Designing a nanobody against a rhodanese-like protein

The target is a rhodanese-like protein from a chytrid fungus (Chytridiomycota incertae sedis), and the sequence used may be just one domain of it: MAAKYMEPEELAKMVKNKSLVSGRDYVIVDVRDEDFAGGHIPNARNIPSHEFLDATLDYVPALENTPRVIFHCALSQVRGPKCAKRFAGTLNELRAEKRALGKEQPVPEVYILRNGFEGWDQLYGNDKELVER

The binder is a nanobody of 119 residues, which starts as: QVQLVESGGGLVQAGGSLRLSCAASGYNFLVYKMGWYRQAPGKERELVAGIGPVSGKTYYADSVKGRFTISRDNAKNTVYLQMNSLKPEDTAVYYCAAKEVFGLGGPYWGQGTQVTVSS

The two are predicted to dock like this:
């Protein structure tokens, strides 16, 4: 599987959907460093990209049972796509290993939020249901 | 509830060795990075060593590199700190810590174990 782009409108519908639970039905992974504190998507989990890339395997147990995992950084041009690709690659390797042992499991769909948090903030920055500051 | 229990501290002469243990319970051990911190009287608590839950990647403070080794035994839910070539400046209360790698859980702390290194 490969990481796919998700448009902000789709994610906004998910975040506002009271039937979906962050941490169960989807997880947003914000790989920004210091700029997370200036505003972020509600319930996003902040893991600086260098920490995620350094030890990607350490995040698999927390994420592998979530149907949708959405990565982003400030603009989703470098850090976000890199982390998403690394995670998807790690899942592909683990899935191949489990299939060889007869232990097949569903894996997350991995997404990149198009235009990152800056694009999100431009669209939704005045909506308290979609941005926490 | 996360529970961390340290053991293995004591009095040792400079140049000697100690092995600290931290028994962990009350959580999924695989979603927490574990670490050892220490605090000497009048000083701030500092990170000594850390270890990732799955990757096994380690971190060491510069003051202990080459002398201390952190390890984990996931079957026993236990983290160890092997402390060699001990110096008087290693004297401190040593705390085991757990922090969720992905969530907001933690840091959680044990009660600490005293290490005293005599000259």
């Amino acid at each position: 599987m490969a990481a796919k782009y998700m448009e902000p409108e789709e994610l906004a519908k998910m975040v506002k959907n009271k039937s979906l639970v962050s941490g169960r039905d989807y997880v947003i992974v914000d790989v920004r460093d210091e700029d997370f504190a200036g505003g972020h998507i509600p319930n996003a989990r902040n893991i600086p990209s260098h920490e995620f890339l350094d030890a990607t395997l350490d995040y698999v147990p927390a994420l592998e049972n979530t149907p949708r995992v959405i990565f982003h950084c400030a603009l989703s041009q470098v850090r976000g796509p890199k982390c998403a690709k690394r995670f998807a690659g790690t899942l592909n390797e683990l899935r191949a290993e489990k299939r060889a042992l007869g232990k097949e499991q569903p894996v997350p769909e991995v997404y990149i939020l198009r235009n990152g948090f800056e694009g999100w903030d431009q669209l939704y920055g005045n909506d308290k249901e979609l941005v926490e500051r | 509830q996360v529970q961390l229990v340290e053991s293995g501290g004591g009095l040792v002469q400079a140049g000697g060795s100690l092995r600290l243990s931290c028994a962990a319970s009350g959580y999924n051990f695989l979603v927490y990075k574990m670490g050892w911190y220490r605090q000497a009287p009048g000083k701030e608590r500092e990170l000594v060593a850390g270890i990732g839950p799955v990757s096994g990647k380690t971190y060491y403070a510069d003051s202990v590199k080459g002398r201390f080794t952190i390890s984990r035994d996931n079957a026993k839910n236990t983290v160890y700190l092997q402390m060699n070539s001990l110096k008087p400046e290693d004297t401190a209360v040593y705390y085991c810590a757990a922090k969720e790698v992905f969530g907001l859980g933690g840091p959680y702390w044990g009660q600490g174990t005293q290490v005293t290194v005599s000259s």

The target's site is mostly helical, with Glu51, Asp54, Leu57, Asp58, Tyr59, Pro61, Ala62 and Leu63 in helices, Ala55 in a loop, and Val27, Arg45 and Ile47 in strands. Numbering runs sequentially along each chain and follows no antibody scheme. All structures and binding outcomes here are computed, and none is measured in an experiment. Each step alters the baseline, meaning the best design so far.

Is G52S likely to reinforce the interaction? The binder's Gly52, in CDR2, only grazes the target's Asp58. No, predicted binding stays about the same, and the baseline stands. Ser52 donates a hydrogen bond to Asp58, but a bond that replaces one with water may bring little net gain.

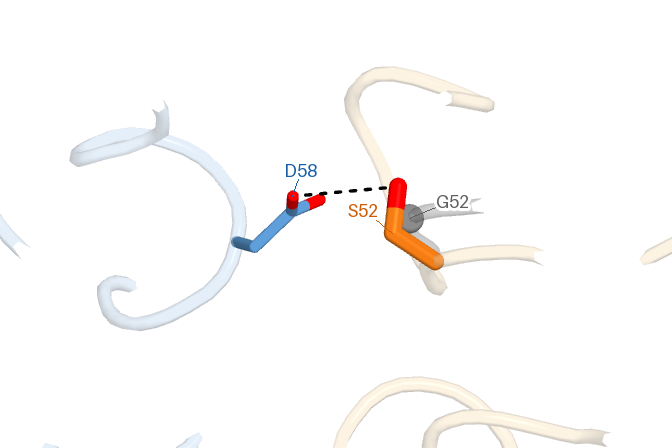
G52S beside the target's Asp58, with the old side chain in gray, the new one in orange and target residues in blue. Here and below, any dashes link polar atoms that lie close in one sampled model; the text follows the consensus of the predictions, so the two can differ.

Does L30Y/F102Y weaken or strengthen binding? The binder's Leu30, in CDR1, lightly brushes the target's Asp58 and Pro61, while Phe102, in CDR3, nestles among the target's Val27, Val29, Arg45, Ile47, Tyr59, Ala62 and Leu63. It greatly weakens predicted binding and is dropped. The variant cannot be placed reliably on the target. A hydroxyl may be unwelcome in that largely nonpolar pocket, though either change could be responsible.

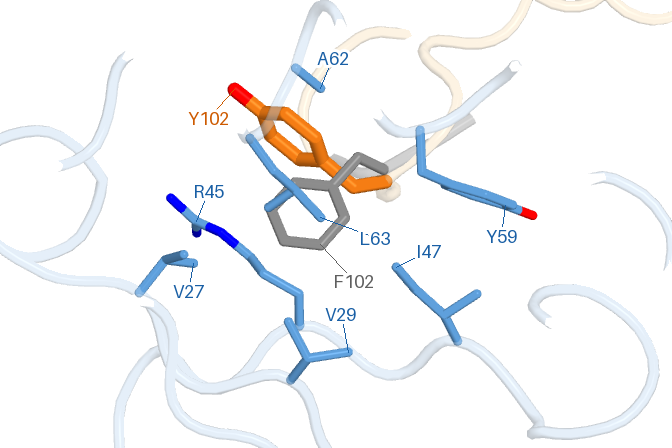
F102Y among the target's Val27, Val29, Arg45, Ile47, Tyr59, Ala62 and Leu63.

Should the G52S/G56R variant bind worse than the baseline? Both of these CDR2 glycines make only glancing contact with the target's Asp58. No, it should bind better, and it becomes the baseline. Ser52 again hydrogen bonds to Asp58, which Arg56 hardly reaches. Since serine alone makes no difference, the gain seems to need the arginine. Its contacts do not explain why, although a positive charge may suit this acidic surface from a distance.

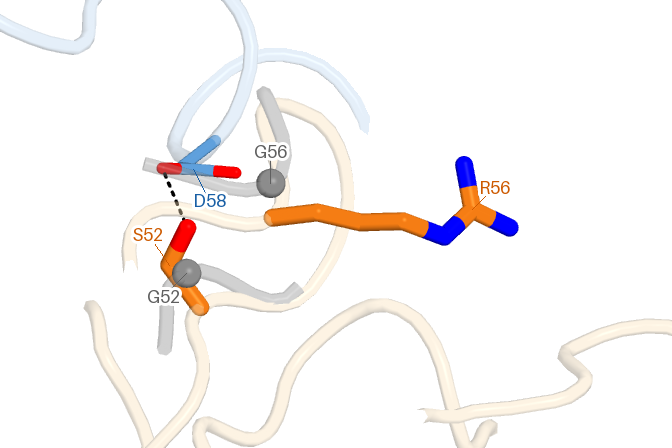
G52S/G56R near the target's Asp58.

Is it true or false that the S52K variant and the baseline bind about equally? The binder's Ser52 holds a hydrogen bond to the target's Asp58. True, the predictions are about equal, so serine stays. Lys52 lies against Asp58 and forms a salt bridge with the target's Glu51, apparently trading one polar contact for another of similar worth.

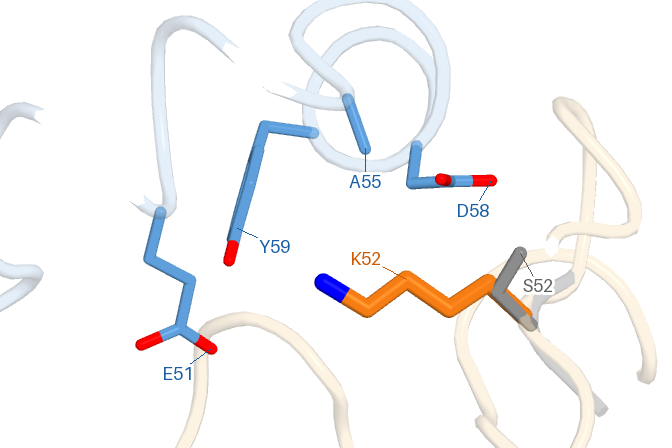
S52K with the target's Glu51, Ala55, Asp58 and Tyr59.

Would S55H leave binding unaffected? The binder's Ser55, in CDR2, hydrogen bonds to the target's Asp58 through both backbone and side chain. No, predicted binding drops sharply, and the change is rejected. No trustworthy bound arrangement emerges. The histidine ring is probably too bulky to reproduce the serine's close hold on the carboxylate.

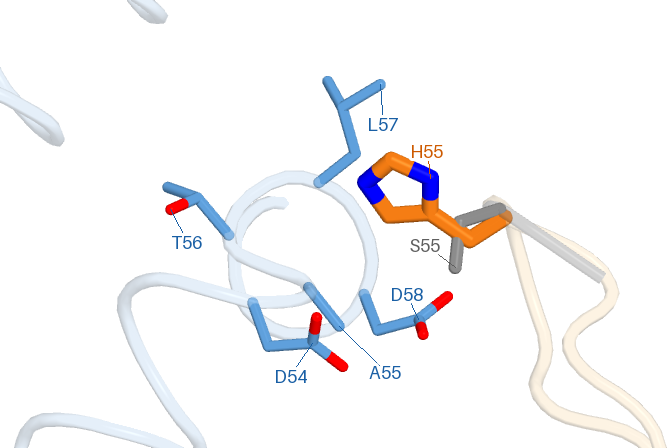
S55H beside the target's Asp54, Leu57 and Asp58.

Is V54A likely to hurt the interaction? The binder's Val54, in CDR2, rests against the target's Leu57, Asp58 and Pro61, with a backbone hydrogen bond to Asp58. Yes, it likely hurts a great deal, and valine is kept. Ala54 retains the hydrogen bond but packs only against Leu57, which suggests that this spot needs more nonpolar surface than a methyl group offers.

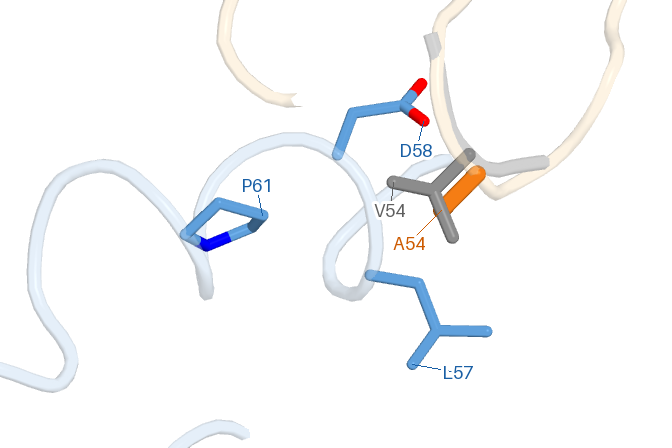
V54A with the target's Leu57, Asp58 and Pro61.

Is L30I/S52I likely to reinforce the interaction? In this baseline the binder's Leu30 leans on the target's Pro61, and Ser52 hydrogen bonds to the target's Asp58. No, it is predicted to undermine it severely and is set aside. The model finds no convincing way to dock the variant. Isoleucine branches close to the backbone and might crowd either position, but the two effects cannot be separated.

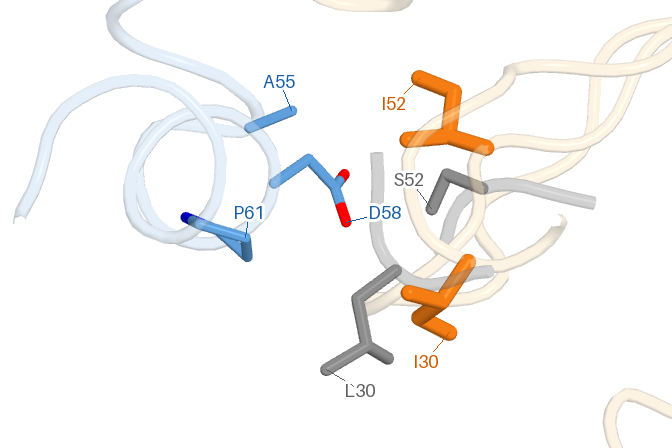
L30I/S52I near the target's Ala55, Asp58 and Pro61.

Does V54N/F102M weaken or strengthen binding? The binder's Val54 covers the target's Leu57, Asp58 and Pro61, and Phe102 fills the pocket around the target's Ile47, Tyr59 and Leu63. Predicted binding is far weaker, so the baseline holds. The bound position is too uncertain to read contacts from. Asparagine makes a nonpolar contact polar, and methionine replaces a rigid ring with a flexible chain; either could be costly.

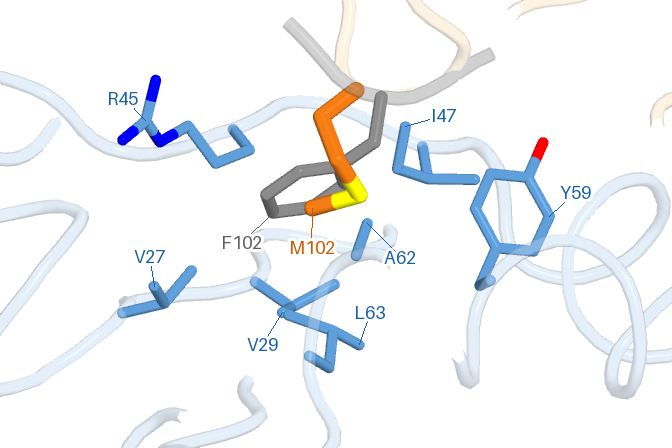
F102M amid the target's Val27, Val29, Arg45, Ile47, Tyr59, Ala62 and Leu63.

Should the S52Y/V54L variant bind worse than the baseline? The binder's Ser52 hydrogen bonds to the target's Asp58, and Val54 sits against the target's Leu57, Asp58 and Pro61. No, it should bind better, and both changes are carried forward. Tyr52 gives up the hydrogen bond to lie across the target's Ala55 and Asp58, while Leu54 keeps all of valine's partners. The binder's Val101 now reaches Asp58, although its Leu30 and Val31 leave Pro61 and its Lys57 loses a salt bridge with the target's Asp54. Fuller packing by the larger side chains plausibly outweighs these losses, but this step cannot divide the credit.

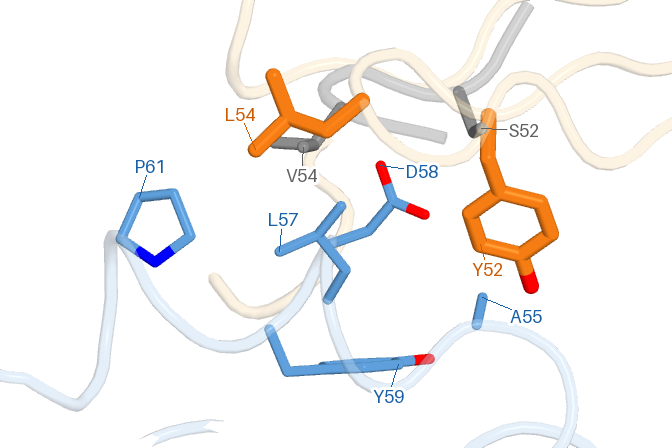
S52Y/V54L against the target's Ala55, Leu57, Asp58, Tyr59 and Pro61.

Is it true or false that the Y52R/L54F variant binds about as well as the baseline? The binder's Tyr52 covers the target's Ala55 and Asp58, and Leu54 spans the target's Leu57, Asp58 and Pro61. False, it is predicted to bind far worse and is discarded. Arg52 keeps tyrosine's partners and adds a salt bridge with Asp58, and the binder's Lys57 regains its bridge to the target's Asp54. However, Phe54 misses Pro61, and the binder's Val101 comes away from the target's Asp58 and Tyr59. The new charge pairs seem unable to make up for lost packing.

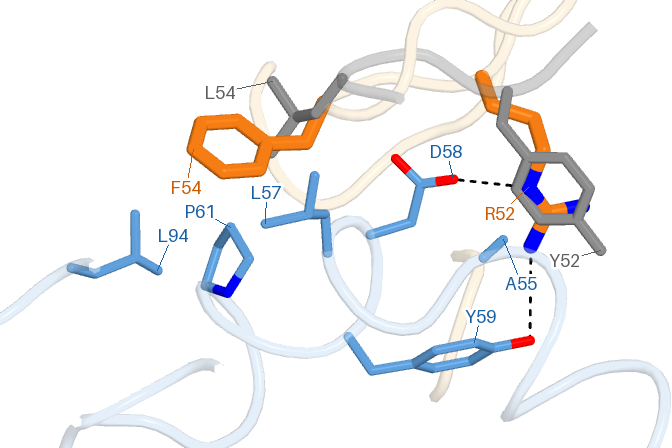
Y52R/L54F with the target's Ala55, Leu57, Asp58, Tyr59 and Pro61.

Would K57T leave binding unaffected? The binder's Lys57, in CDR2, now scarcely meets the target's Asp54. No, predicted binding rises, and this variant becomes the baseline. Thr57 settles against Asp54 and hydrogen bonds to its backbone. A short side chain making a close contact probably serves better than a long, mobile one whose charge is poorly paired.

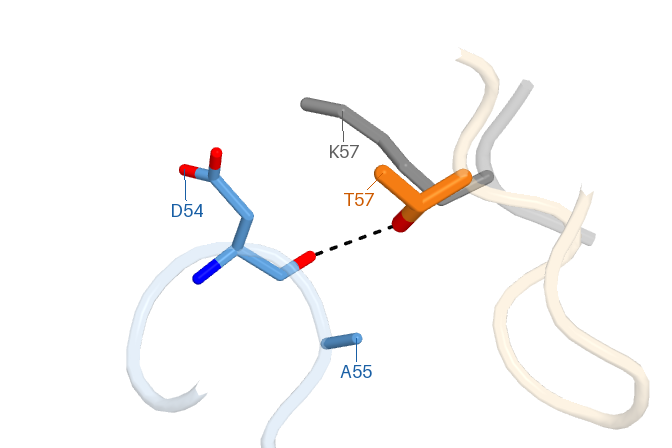
K57T next to the target's Asp54 and Ala55.

Is L54V/V101I likely to hurt the interaction? The binder's Leu54 contacts the target's Leu57, Asp58 and Pro61, while Val101, in CDR3, contacts the target's Asp58 and Tyr59. Yes, the predicted harm is large, and neither change is kept. Val54 retains only the backbone hydrogen bond to Asp58. Ile101 finds no new partners, and the binder's Phe102 loses touch with Tyr59. A new salt bridge from the binder's Lys33 to the target's Glu51 appears not to compensate for the looser packing.

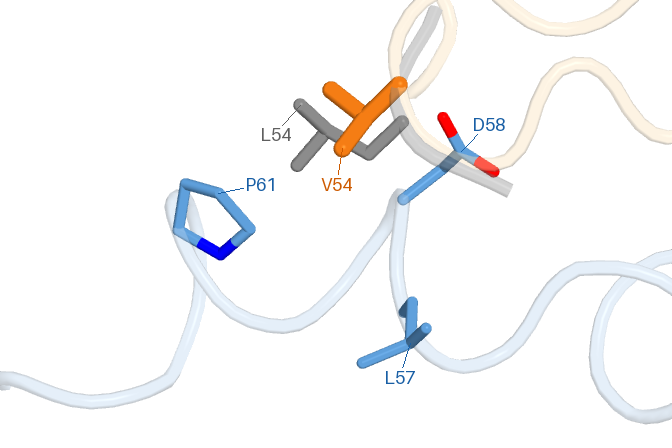
L54V beside the target's Leu57, Asp58 and Pro61.

Is Y52S/L54V likely to reinforce the interaction? It restores two earlier residues where the binder's Tyr52 meets the target's Ala55 and Asp58, and Leu54 meets the target's Leu57, Asp58 and Pro61. No, it likely undermines it badly, so the baseline remains. Ser52 hydrogen bonds to Asp58, Val54 keeps leucine's partners, and the binder's Leu30 and Val31 return to Pro61, with Val31 also reaching the target's Ala62. Yet the binder's Thr57 lets go of the target's Asp54, and Val101 leaves Asp58. Threonine's benefit may therefore depend on how its larger neighbors seat the loop.

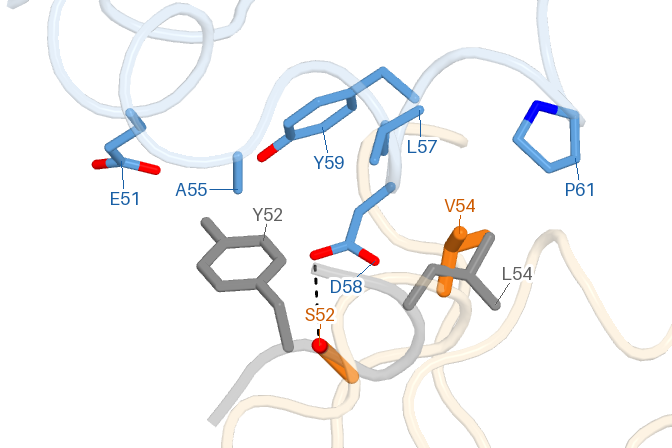
Y52S/L54V among the target's Glu51, Ala55, Leu57, Asp58, Tyr59 and Pro61.

Does L54V alone weaken or strengthen binding? The binder's Leu54 bridges the target's Leu57, Asp58 and Pro61. It weakens predicted binding, and leucine stays. Val54 keeps its backbone hydrogen bond but packs only against Leu57, so leucine's extra reach seems to matter in its own right. The loss is milder than in the previous two steps, suggesting that Y52S and V101I each add a cost alongside L54V.

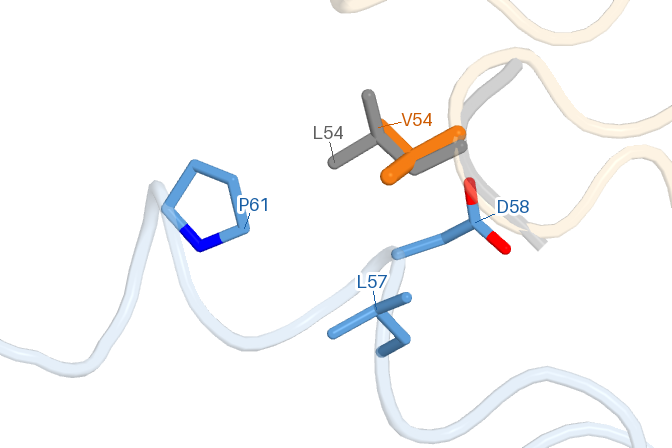
L54V with the target's Leu57, Asp58 and Pro61.

Should the L54F/V101I variant bind worse than the baseline? The binder's Leu54 lies along the target's Leu57, Asp58 and Pro61, and Val101 along the target's Asp58 and Tyr59. Yes, it should bind far worse, and it is not retained. Phe54 again misses Pro61, while Ile101 keeps valine's contacts. The binder's Thr57 parts from the target's Asp54, and Phe102 loses a backbone hydrogen bond to the target's Arg45, although the binder's Lys33 pairs with the target's Glu51. Extra bulk at either position may shift the loops out of place.

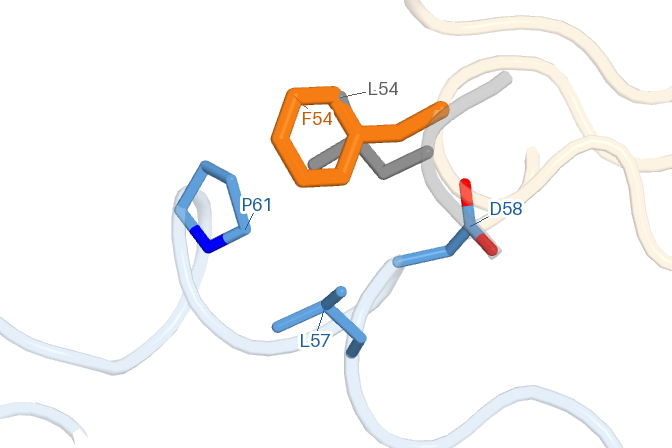
L54F near the target's Leu57, Asp58 and Pro61.

Is it true or false that the L54Y/S55T variant and the baseline bind about equally? The binder's Leu54 touches the target's Leu57, Asp58 and Pro61, and Ser55 hydrogen bonds to Asp58 through backbone and side chain. False, predicted binding is far worse, and the baseline is unchanged. Thr55 preserves those bonds and adds packing against Leu57 and Asp58, and the bridge from the binder's Lys33 to the target's Glu51 reappears. Tyr54, like phenylalanine, loses Pro61. That makes the ring a suspect, though threonine is not tested alone.

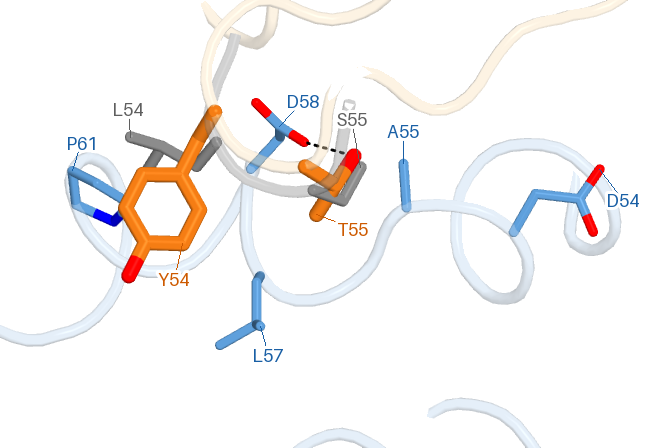
L54Y/S55T with the target's Asp54, Ala55, Leu57, Asp58 and Pro61.

The best design overall carries G52Y/V54L/G56R/K57T, all in CDR2. It is predicted to bind far better than the starting nanobody, and its interface is modelled with confidence: QVQLVESGGGLVQAGGSLRLSCAASGYNFLVYKMGWYRQAPGKERELVAGIYPLSRTTYYADSVKGRFTISRDNAKNTVYLQMNSLKPEDTAVYYCAAKEVFGLGGPYWGQGTQVTVSS

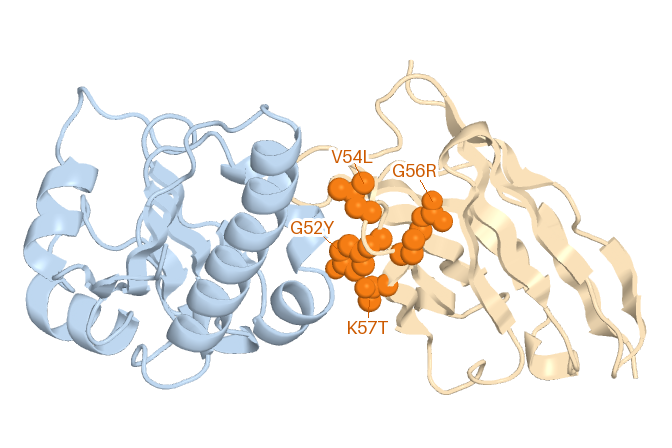
The whole final complex, with the target in pale blue, the binder in pale orange and the side chains that differ from the start as orange spheres.

The predictions favor a binder that wraps CDR2 around the target's Asp58. Binder position 54 does best with leucine, a medium-sized nonpolar side chain that reaches the target's Leu57 and Pro61 while its backbone bonds to Asp58. Beside it, Pro53 rests on Asp58 and the small Ser55 hydrogen bonds to it. Tyrosine at 52 covers the target's Ala55, threonine at 57 bonds to the backbone of the target's Asp54, and arginine at 56 seems helpful despite little direct contact. In CDR3, the predictions favor keeping Val101 against the target's Tyr59 and Phe102 in the pocket lined by the target's Val27, Arg45, Ile47, Tyr59, Ala62 and Leu63, though both are only ever changed alongside another residue.

They disfavor side chains smaller than leucine at binder position 54 and histidine at 55. Aromatic rings at 54, isoleucine at 101 and replacements at 30 or 102 also fare poorly, but only as parts of pairs. No design that gains a salt bridge improves in predicted binding, so close packing and well-placed hydrogen bonds look like the better investment on this acidic site.